# An antibody against an AsnC/Lrp ligand binding domain

The surface this antibody Fv covers is part helix and part strand. The helical side is rich in arginine, while the strands and nearby loops offer threonines and hydrophobic side chains. The target is the transcription regulator AsnC/Lrp ligand binding domain-containing protein from Nitrososphaerota.

Target sequence: MENLFSTAFVLIMCKQDSATDVTNQLDDIDTVKEITTVDGPWRMIVKLESSNLDHIRDAIRYKLRRISGIETTLTLVKYMQ

Starting antibody: VH: EVQLVESGAEVKKPGSSVKVSCKASGYTFTFHKMHWVRQAPGQGLEWMGGIVPLVGKAYYAQKFQGRVTITADESTSTAYMELSSLRSEDTAVYYCAREGSKYPGLLDVWGQGTTVTVSS VL: QSALTQPASVSGSLGQSVTISCTGTSSDVEGLDDVSWYQQHPGKAPNLMIYEDKRASGVSNRFSGSKSGNTASLTISGLQAEDEADYYCSSLDFIFLVVFGGGTKLTVL

Structures and outcomes alike are computed rather than measured, with each effect resting on how a structure prediction rates the interface. Heavy and light chain residues carry the prefixes H: and L:, target residues have none, and numbering is sequential along each chain. Each variant is built on and compared with the parent sequence, the best design so far.

## CDR-L3 and CDR-H1

What does L:p.Phe94Ser do, replacing a CDR-L3 ring that only grazes Leu53, Asp54 and Arg57?

Predicted binding is about the same, and the parent sequence stays. The serine rests against Asp54, and L:Asp28 gains a backbone hydrogen bond to Arg57. The large ring seems dispensable here.

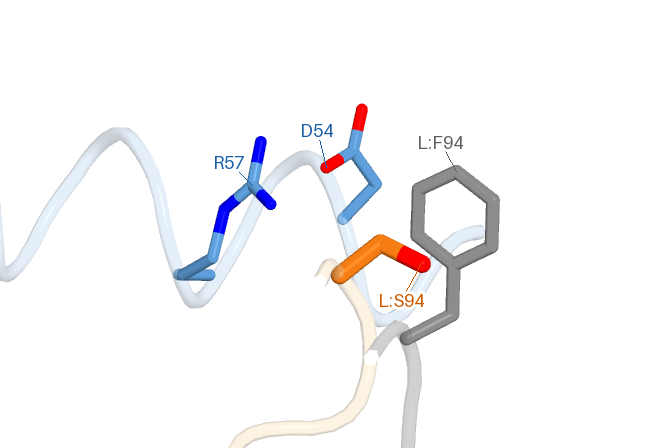
L:p.Phe94Ser is shown with the old side chain in gray, the new one in orange, and target residues Asp54 and Arg57 in blue. The close-ups each come from a single predicted structure, whose polar contacts are dashed; a bond that most other predictions lack is treated as absent in the text.

In CDR-H1, H:Thr30 brushes Leu74, so how does H:p.Thr30Leu fare?

This variant is predicted to bind worse and is dropped. Its modelled placement is too uncertain for contacts to explain why.

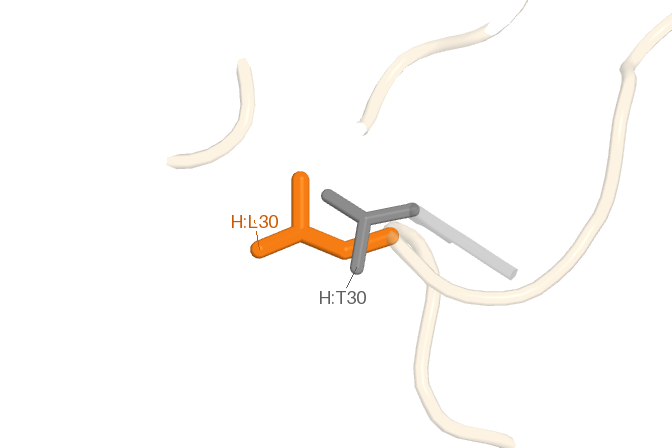
H:p.Thr30Leu has no target residue close enough to be drawn.

## Around the target's strands

What follows from pairing H:p.Pro104Leu, at a CDR-H3 proline that skims Ile60 and Thr75, with L:p.Gly31Asp, at a CDR-L1 glycine without a lasting target contact?

The pair is predicted to boost binding, and both edits enter the parent sequence. H:Leu104 packs against Ile60 and Thr75, L:Asp31 finds no consistent partner, and L:Asp93 gains a backbone hydrogen bond to Arg57. Leucine may fill space between helix and strand, and aspartate may suit the helix's positive charge, but neither edit can be credited alone.

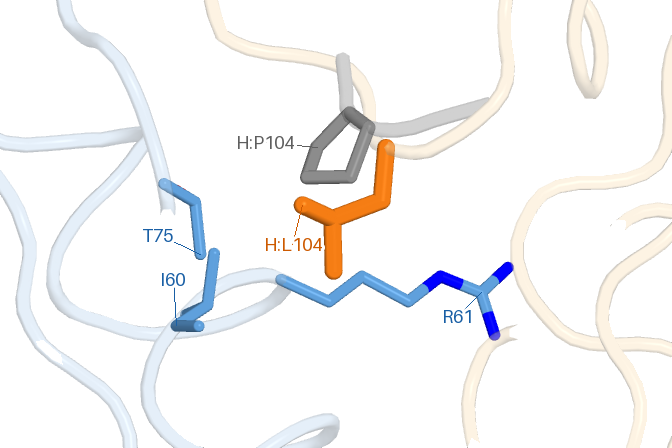
H:p.Pro104Leu is shown with Ile60, Arg61 and Thr75.

Does H:p.Lys57Leu matter, given that this CDR-H2 lysine holds no stable contact with the target?

The variant is predicted to bind better and becomes the parent sequence. The leucine just reaches Val77, while H:Leu54 loses its packing against Trp42. A nonpolar side chain may suit this hydrophobic strand better than a charge, though so light a contact explains little.

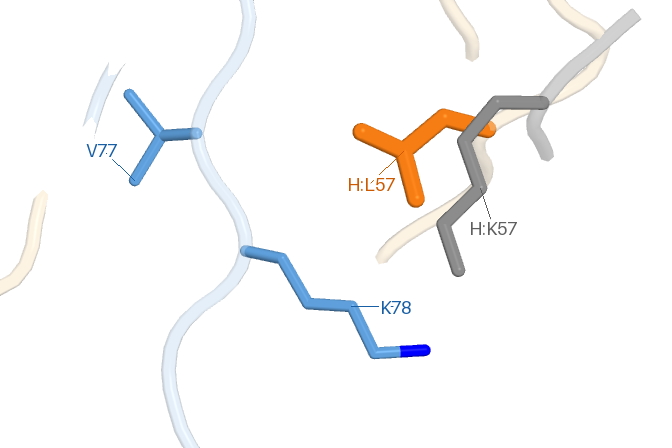
H:p.Lys57Leu appears beside Val77 and Lys78.

In CDR-H3, H:Ser101 hydrogen bonds to Thr72 and H:Tyr103 lies against Arg65, so what comes of H:p.Ser101Ile together with H:p.Tyr103Arg?

The edits are predicted to diminish binding sharply, and neither is kept. No reliable arrangement of the complex emerges. Losing the serine hydroxyl and bringing a positive charge near Arg65 are both plausible causes, which this variant cannot separate.

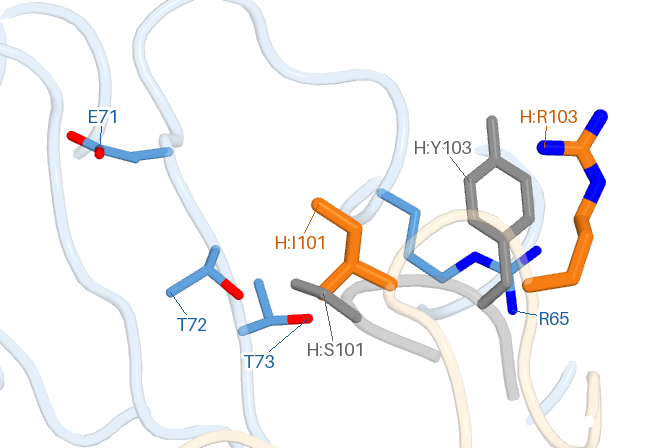
H:p.Ser101Ile and H:p.Tyr103Arg are shown with Arg65, Glu71, Thr72 and Thr73.

What happens when H:p.Lys33Ile replaces the CDR-H1 lysine that leans on Leu74 and hydrogen bonds to the Thr75 backbone?

The result is predicted to bind far worse and is set aside. Isoleucine still meets Leu74, but its side chain cannot donate a hydrogen bond to Thr75, which probably contributes to the loss. Elsewhere, H:Tyr60 loses a backbone hydrogen bond to Gln81, and L:Ile95 gains contact with Tyr79.

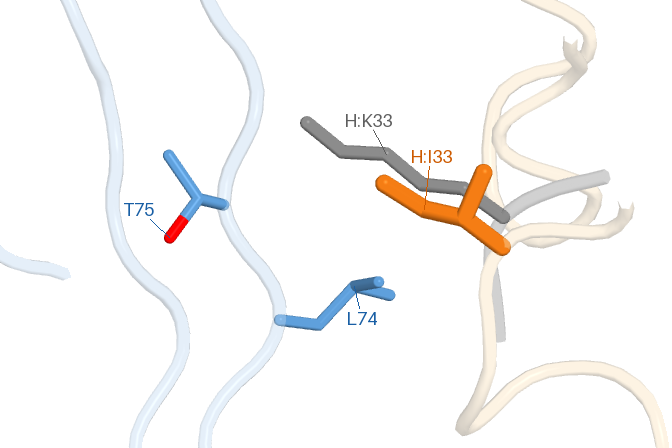
H:p.Lys33Ile is shown next to Leu74 and Thr75.

## CDR-L3 between the helix and Tyr79

How does L:p.Phe94Ser, at the ring grazing Leu53, Asp54 and Arg57, fare alongside L:p.Leu97Gln, at a leucine packed against Tyr79?

Together they are predicted to boost binding, and both are carried forward. L:Ser94 sits against Asp54, while L:Gln97 only brushes Tyr79. L:Leu92 gains packing with Arg57, and L:Ile95 a backbone hydrogen bond to Tyr79. The bond from H:Tyr60 to Gln81 goes, as does a salt bridge that L:Asp31 makes with Arg61 in the parent sequence.

The loop may settle more closely with less hydrophobic bulk. Since the serine alone changes little in the starting antibody, the gain could come from the glutamine, the pairing or the altered background.

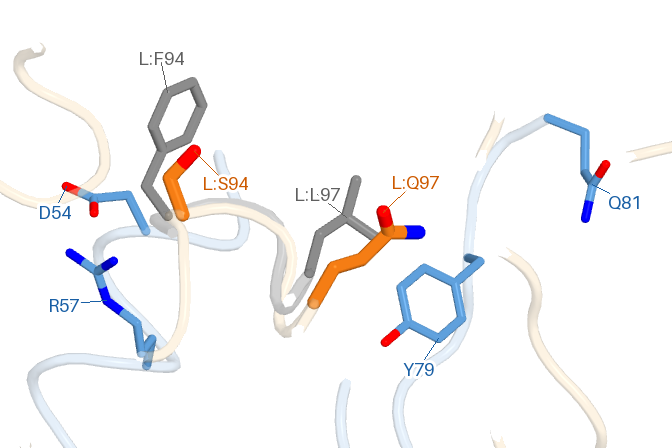
L:p.Phe94Ser and L:p.Leu97Gln appear with Asp54, Arg57, Tyr79 and Gln81.

L:Asp93 has a backbone hydrogen bond to Arg57, so what is the effect of L:p.Asp93Gln?

It is predicted to diminish binding and is not kept. Glutamine makes only glancing contact with Arg57. The backbone bonds from L:Leu92 to Arg57 and L:Ile95 to Tyr79 disappear, along with the packing of L:Ser94 against Asp54, although L:Ile95 picks up Arg57 and Val77. Aspartate may both shape the loop and complement the arginine's charge.

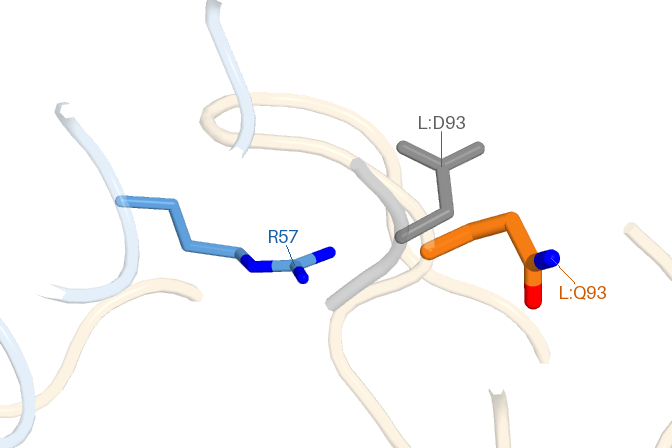
L:p.Asp93Gln is shown with Arg57.

## The Leu74 and Thr75 patch

What does H:p.Leu54Val do to CDR-H2, where the leucine rests on Leu74?

With valine, the antibody is predicted to bind worse, so leucine stays. The shorter side chain hardly reaches Leu74, suggesting that this position needs length as well as hydrophobicity.

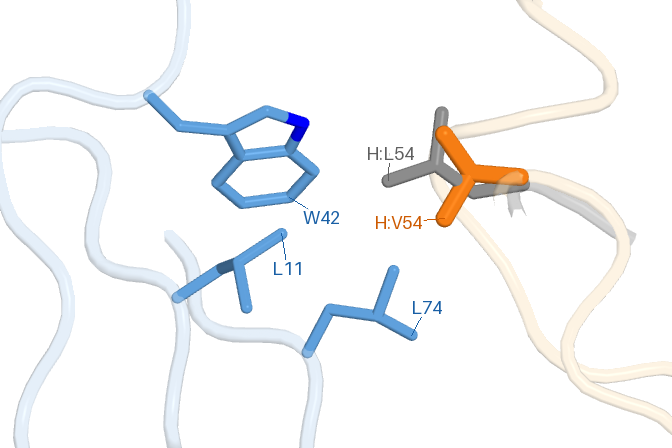
H:p.Leu54Val appears among Leu11, Trp42 and Leu74.

How does H:p.Lys33Ile fare in the present parent sequence, where the lysine both packs against Thr75 and bonds to its backbone?

Again the edit is predicted to diminish binding and is discarded. Isoleucine lies against Leu74 instead of Thr75. In both backgrounds, nonpolar contact seems a poor substitute for the hydrogen bond.

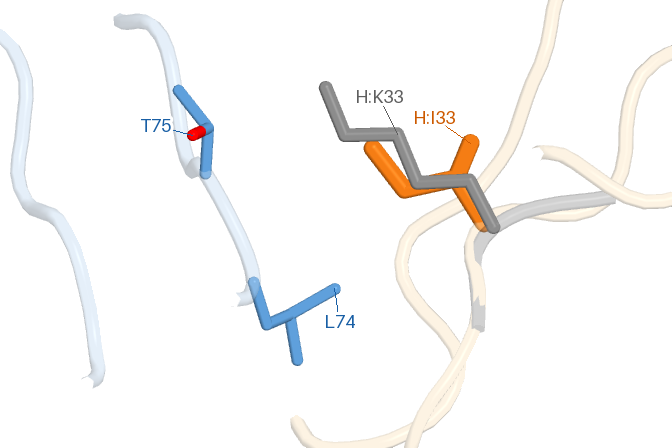
H:p.Lys33Ile is drawn with Leu74 and Thr75.

What if H:p.Lys33Ile and L:p.Asp93Gln come together, changing the residues bonded to Thr75 and Arg57?

This variant is predicted to bind far worse, and the parent sequence stands. H:Ile33 meets Leu74, while L:Gln93 has no persistent contact. L:Leu92 loses its hold on Arg57, and L:Asp34 its salt bridge with Arg65. New packing, of L:Ile95 with Val77 and L:Phe96 with Thr75 and Leu76, apparently cannot compensate. Each edit is unfavorable alone, so both probably contribute.

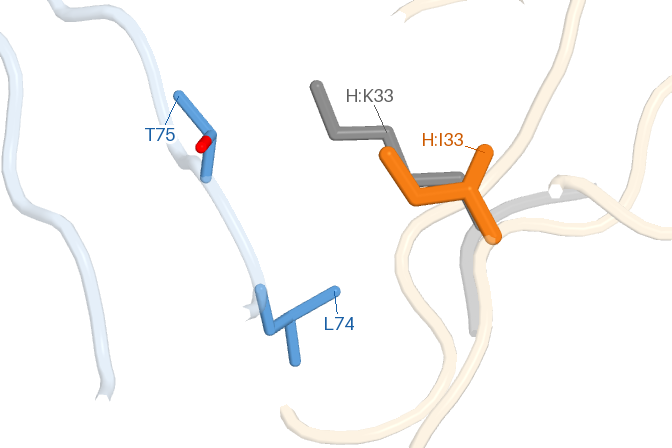
H:p.Lys33Ile is seen beside Leu74 and Thr75.

## The helical side, from Leu53 to Arg65

L:Ile95 touches Leu53 and has a backbone hydrogen bond to Tyr79, so what does L:p.Ile95Lys change?

The variant is predicted to bind about as well and is not adopted. Lysine keeps the Tyr79 bond but gives up the packing with Leu53, which suggests that this packing contributes little.

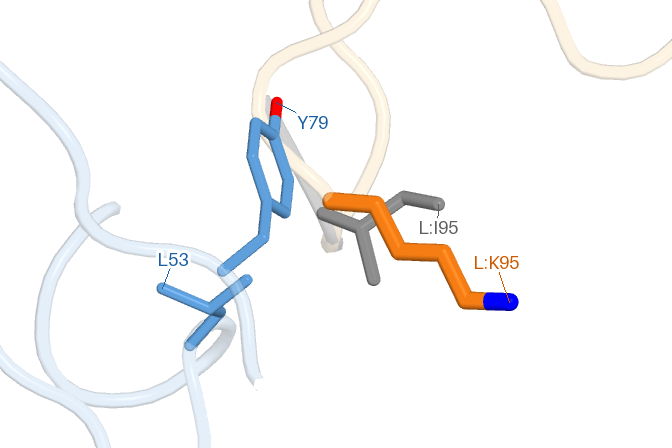
L:p.Ile95Lys is shown with Leu53 and Tyr79.

What comes of L:p.Glu52Asn, at the CDR-L2 glutamate that forms a salt bridge with Arg65?

The edit is predicted to diminish binding greatly, and glutamate is retained. Asparagine, shorter and uncharged, scarcely contacts Arg65. The lost charge pairing is the likely cause.

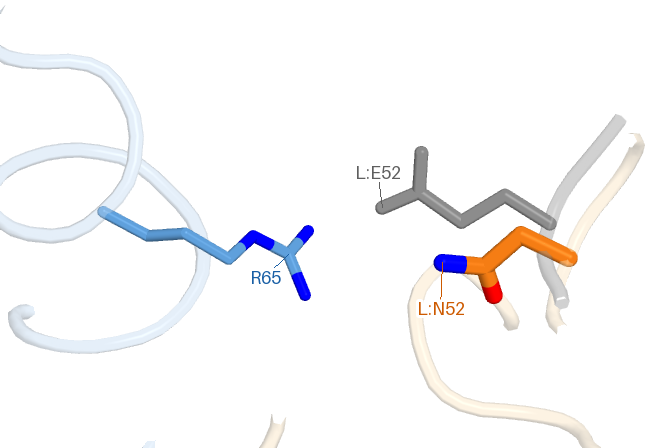
L:p.Glu52Asn appears beside Arg65.

How does H:p.Gly100Ala, at a CDR-H3 glycine with no regular target partner, combine with L:p.Ile95Lys, at the isoleucine contacting Leu53 and Tyr79?

Predicted binding is essentially unchanged, and neither edit is taken up. Alanine likewise finds no partner, while the lysine grazes Leu53 and lacks the Tyr79 bond. The added methyl group seems tolerated, and that particular bond may be dispensable.

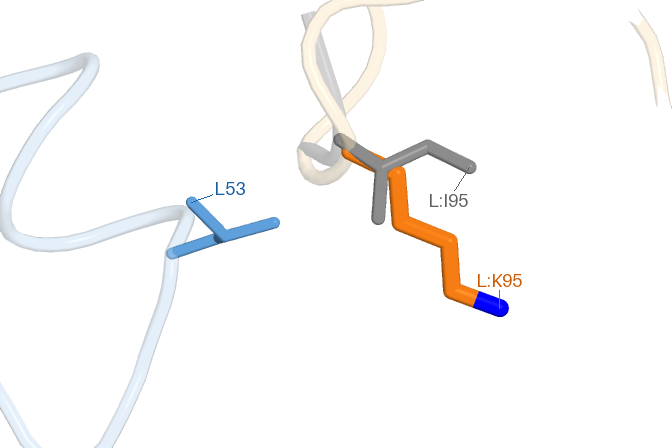
L:p.Ile95Lys is drawn with Leu53.

H:Lys102 in CDR-H3 lies against Arg65 and Thr72, so what follows from H:p.Lys102Thr?

The antibody is predicted to bind much as before, leaving the parent sequence in place. Threonine keeps the Arg65 contact but not the one with Thr72, and H:Ser101 gains a backbone hydrogen bond to Thr73. These changes may offset each other.

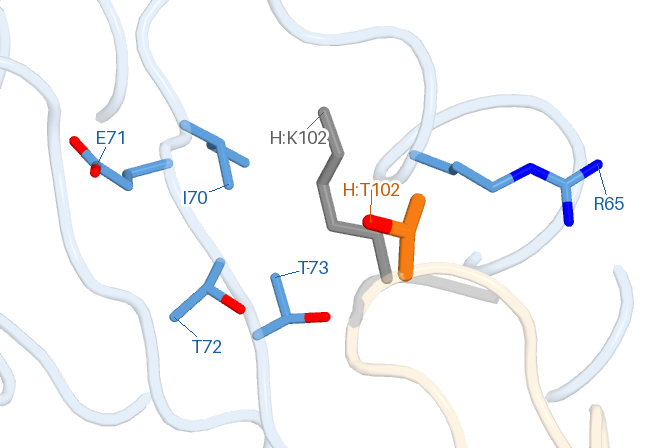
H:p.Lys102Thr is shown with Arg65, Ile70, Glu71, Thr72 and Thr73.

## The whole interface

The best design carries H:p.Lys57Leu, H:p.Pro104Leu, L:p.Gly31Asp, L:p.Phe94Ser and L:p.Leu97Gln. It is predicted to bind far better than the starting antibody, with moderate confidence in its modelled interface.

Final sequence: VH: EVQLVESGAEVKKPGSSVKVSCKASGYTFTFHKMHWVRQAPGQGLEWMGGIVPLVGLAYYAQKFQGRVTITADESTSTAYMELSSLRSEDTAVYYCAREGSKYLGLLDVWGQGTTVTVSS VL: QSALTQPASVSGSLGQSVTISCTGTSSDVEDLDDVSWYQQHPGKAPNLMIYEDKRASGVSNRFSGSKSGNTASLTISGLQAEDEADYYCSSLDSIFQVVFGGGTKLTVL

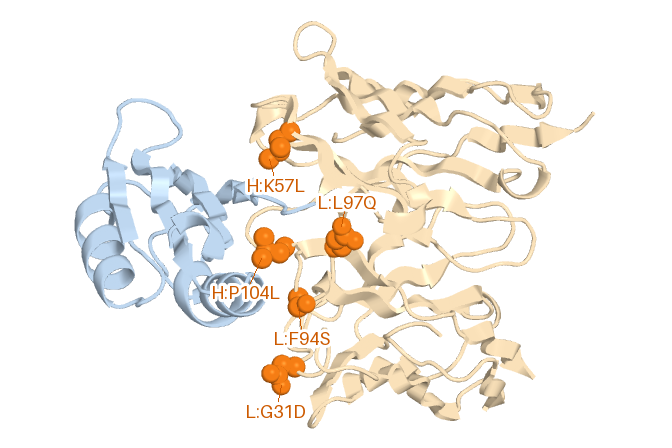
The final complex shows the target in pale blue and the binder in pale orange, with side chains that differ from the start as orange spheres.

Along the helix, the predictions favor acidic residues: L:Glu52 at Arg65 and L:Asp93 near Arg57, with L:Asp34 modelled as bridging Arg61 and Arg65. Along the strands, they favor the hydrogen bond donor H:Lys33 at the Thr75 backbone and leucine's nonpolar reach at H:Leu54 and H:Leu57. H:Leu104 with L:Asp31, and the polar L:Ser94 with L:Gln97, are supported only as pairs.

Aromatic rings also carry the modelled interface, though no variant tests these two: H:Phe31 against Met13, Pro41 and Trp42, and L:Phe96 between the helix, Val77 and Tyr79. H:Gly100, H:Lys102 and L:Ile95 appear to leave some freedom.

The predictions argue against neutralizing L:Glu52 or L:Asp93, trading the H:Lys33 bond for hydrophobic contact, shortening H:Leu54, placing leucine at H:Thr30, or combining isoleucine at H:Ser101 with arginine at H:Tyr103.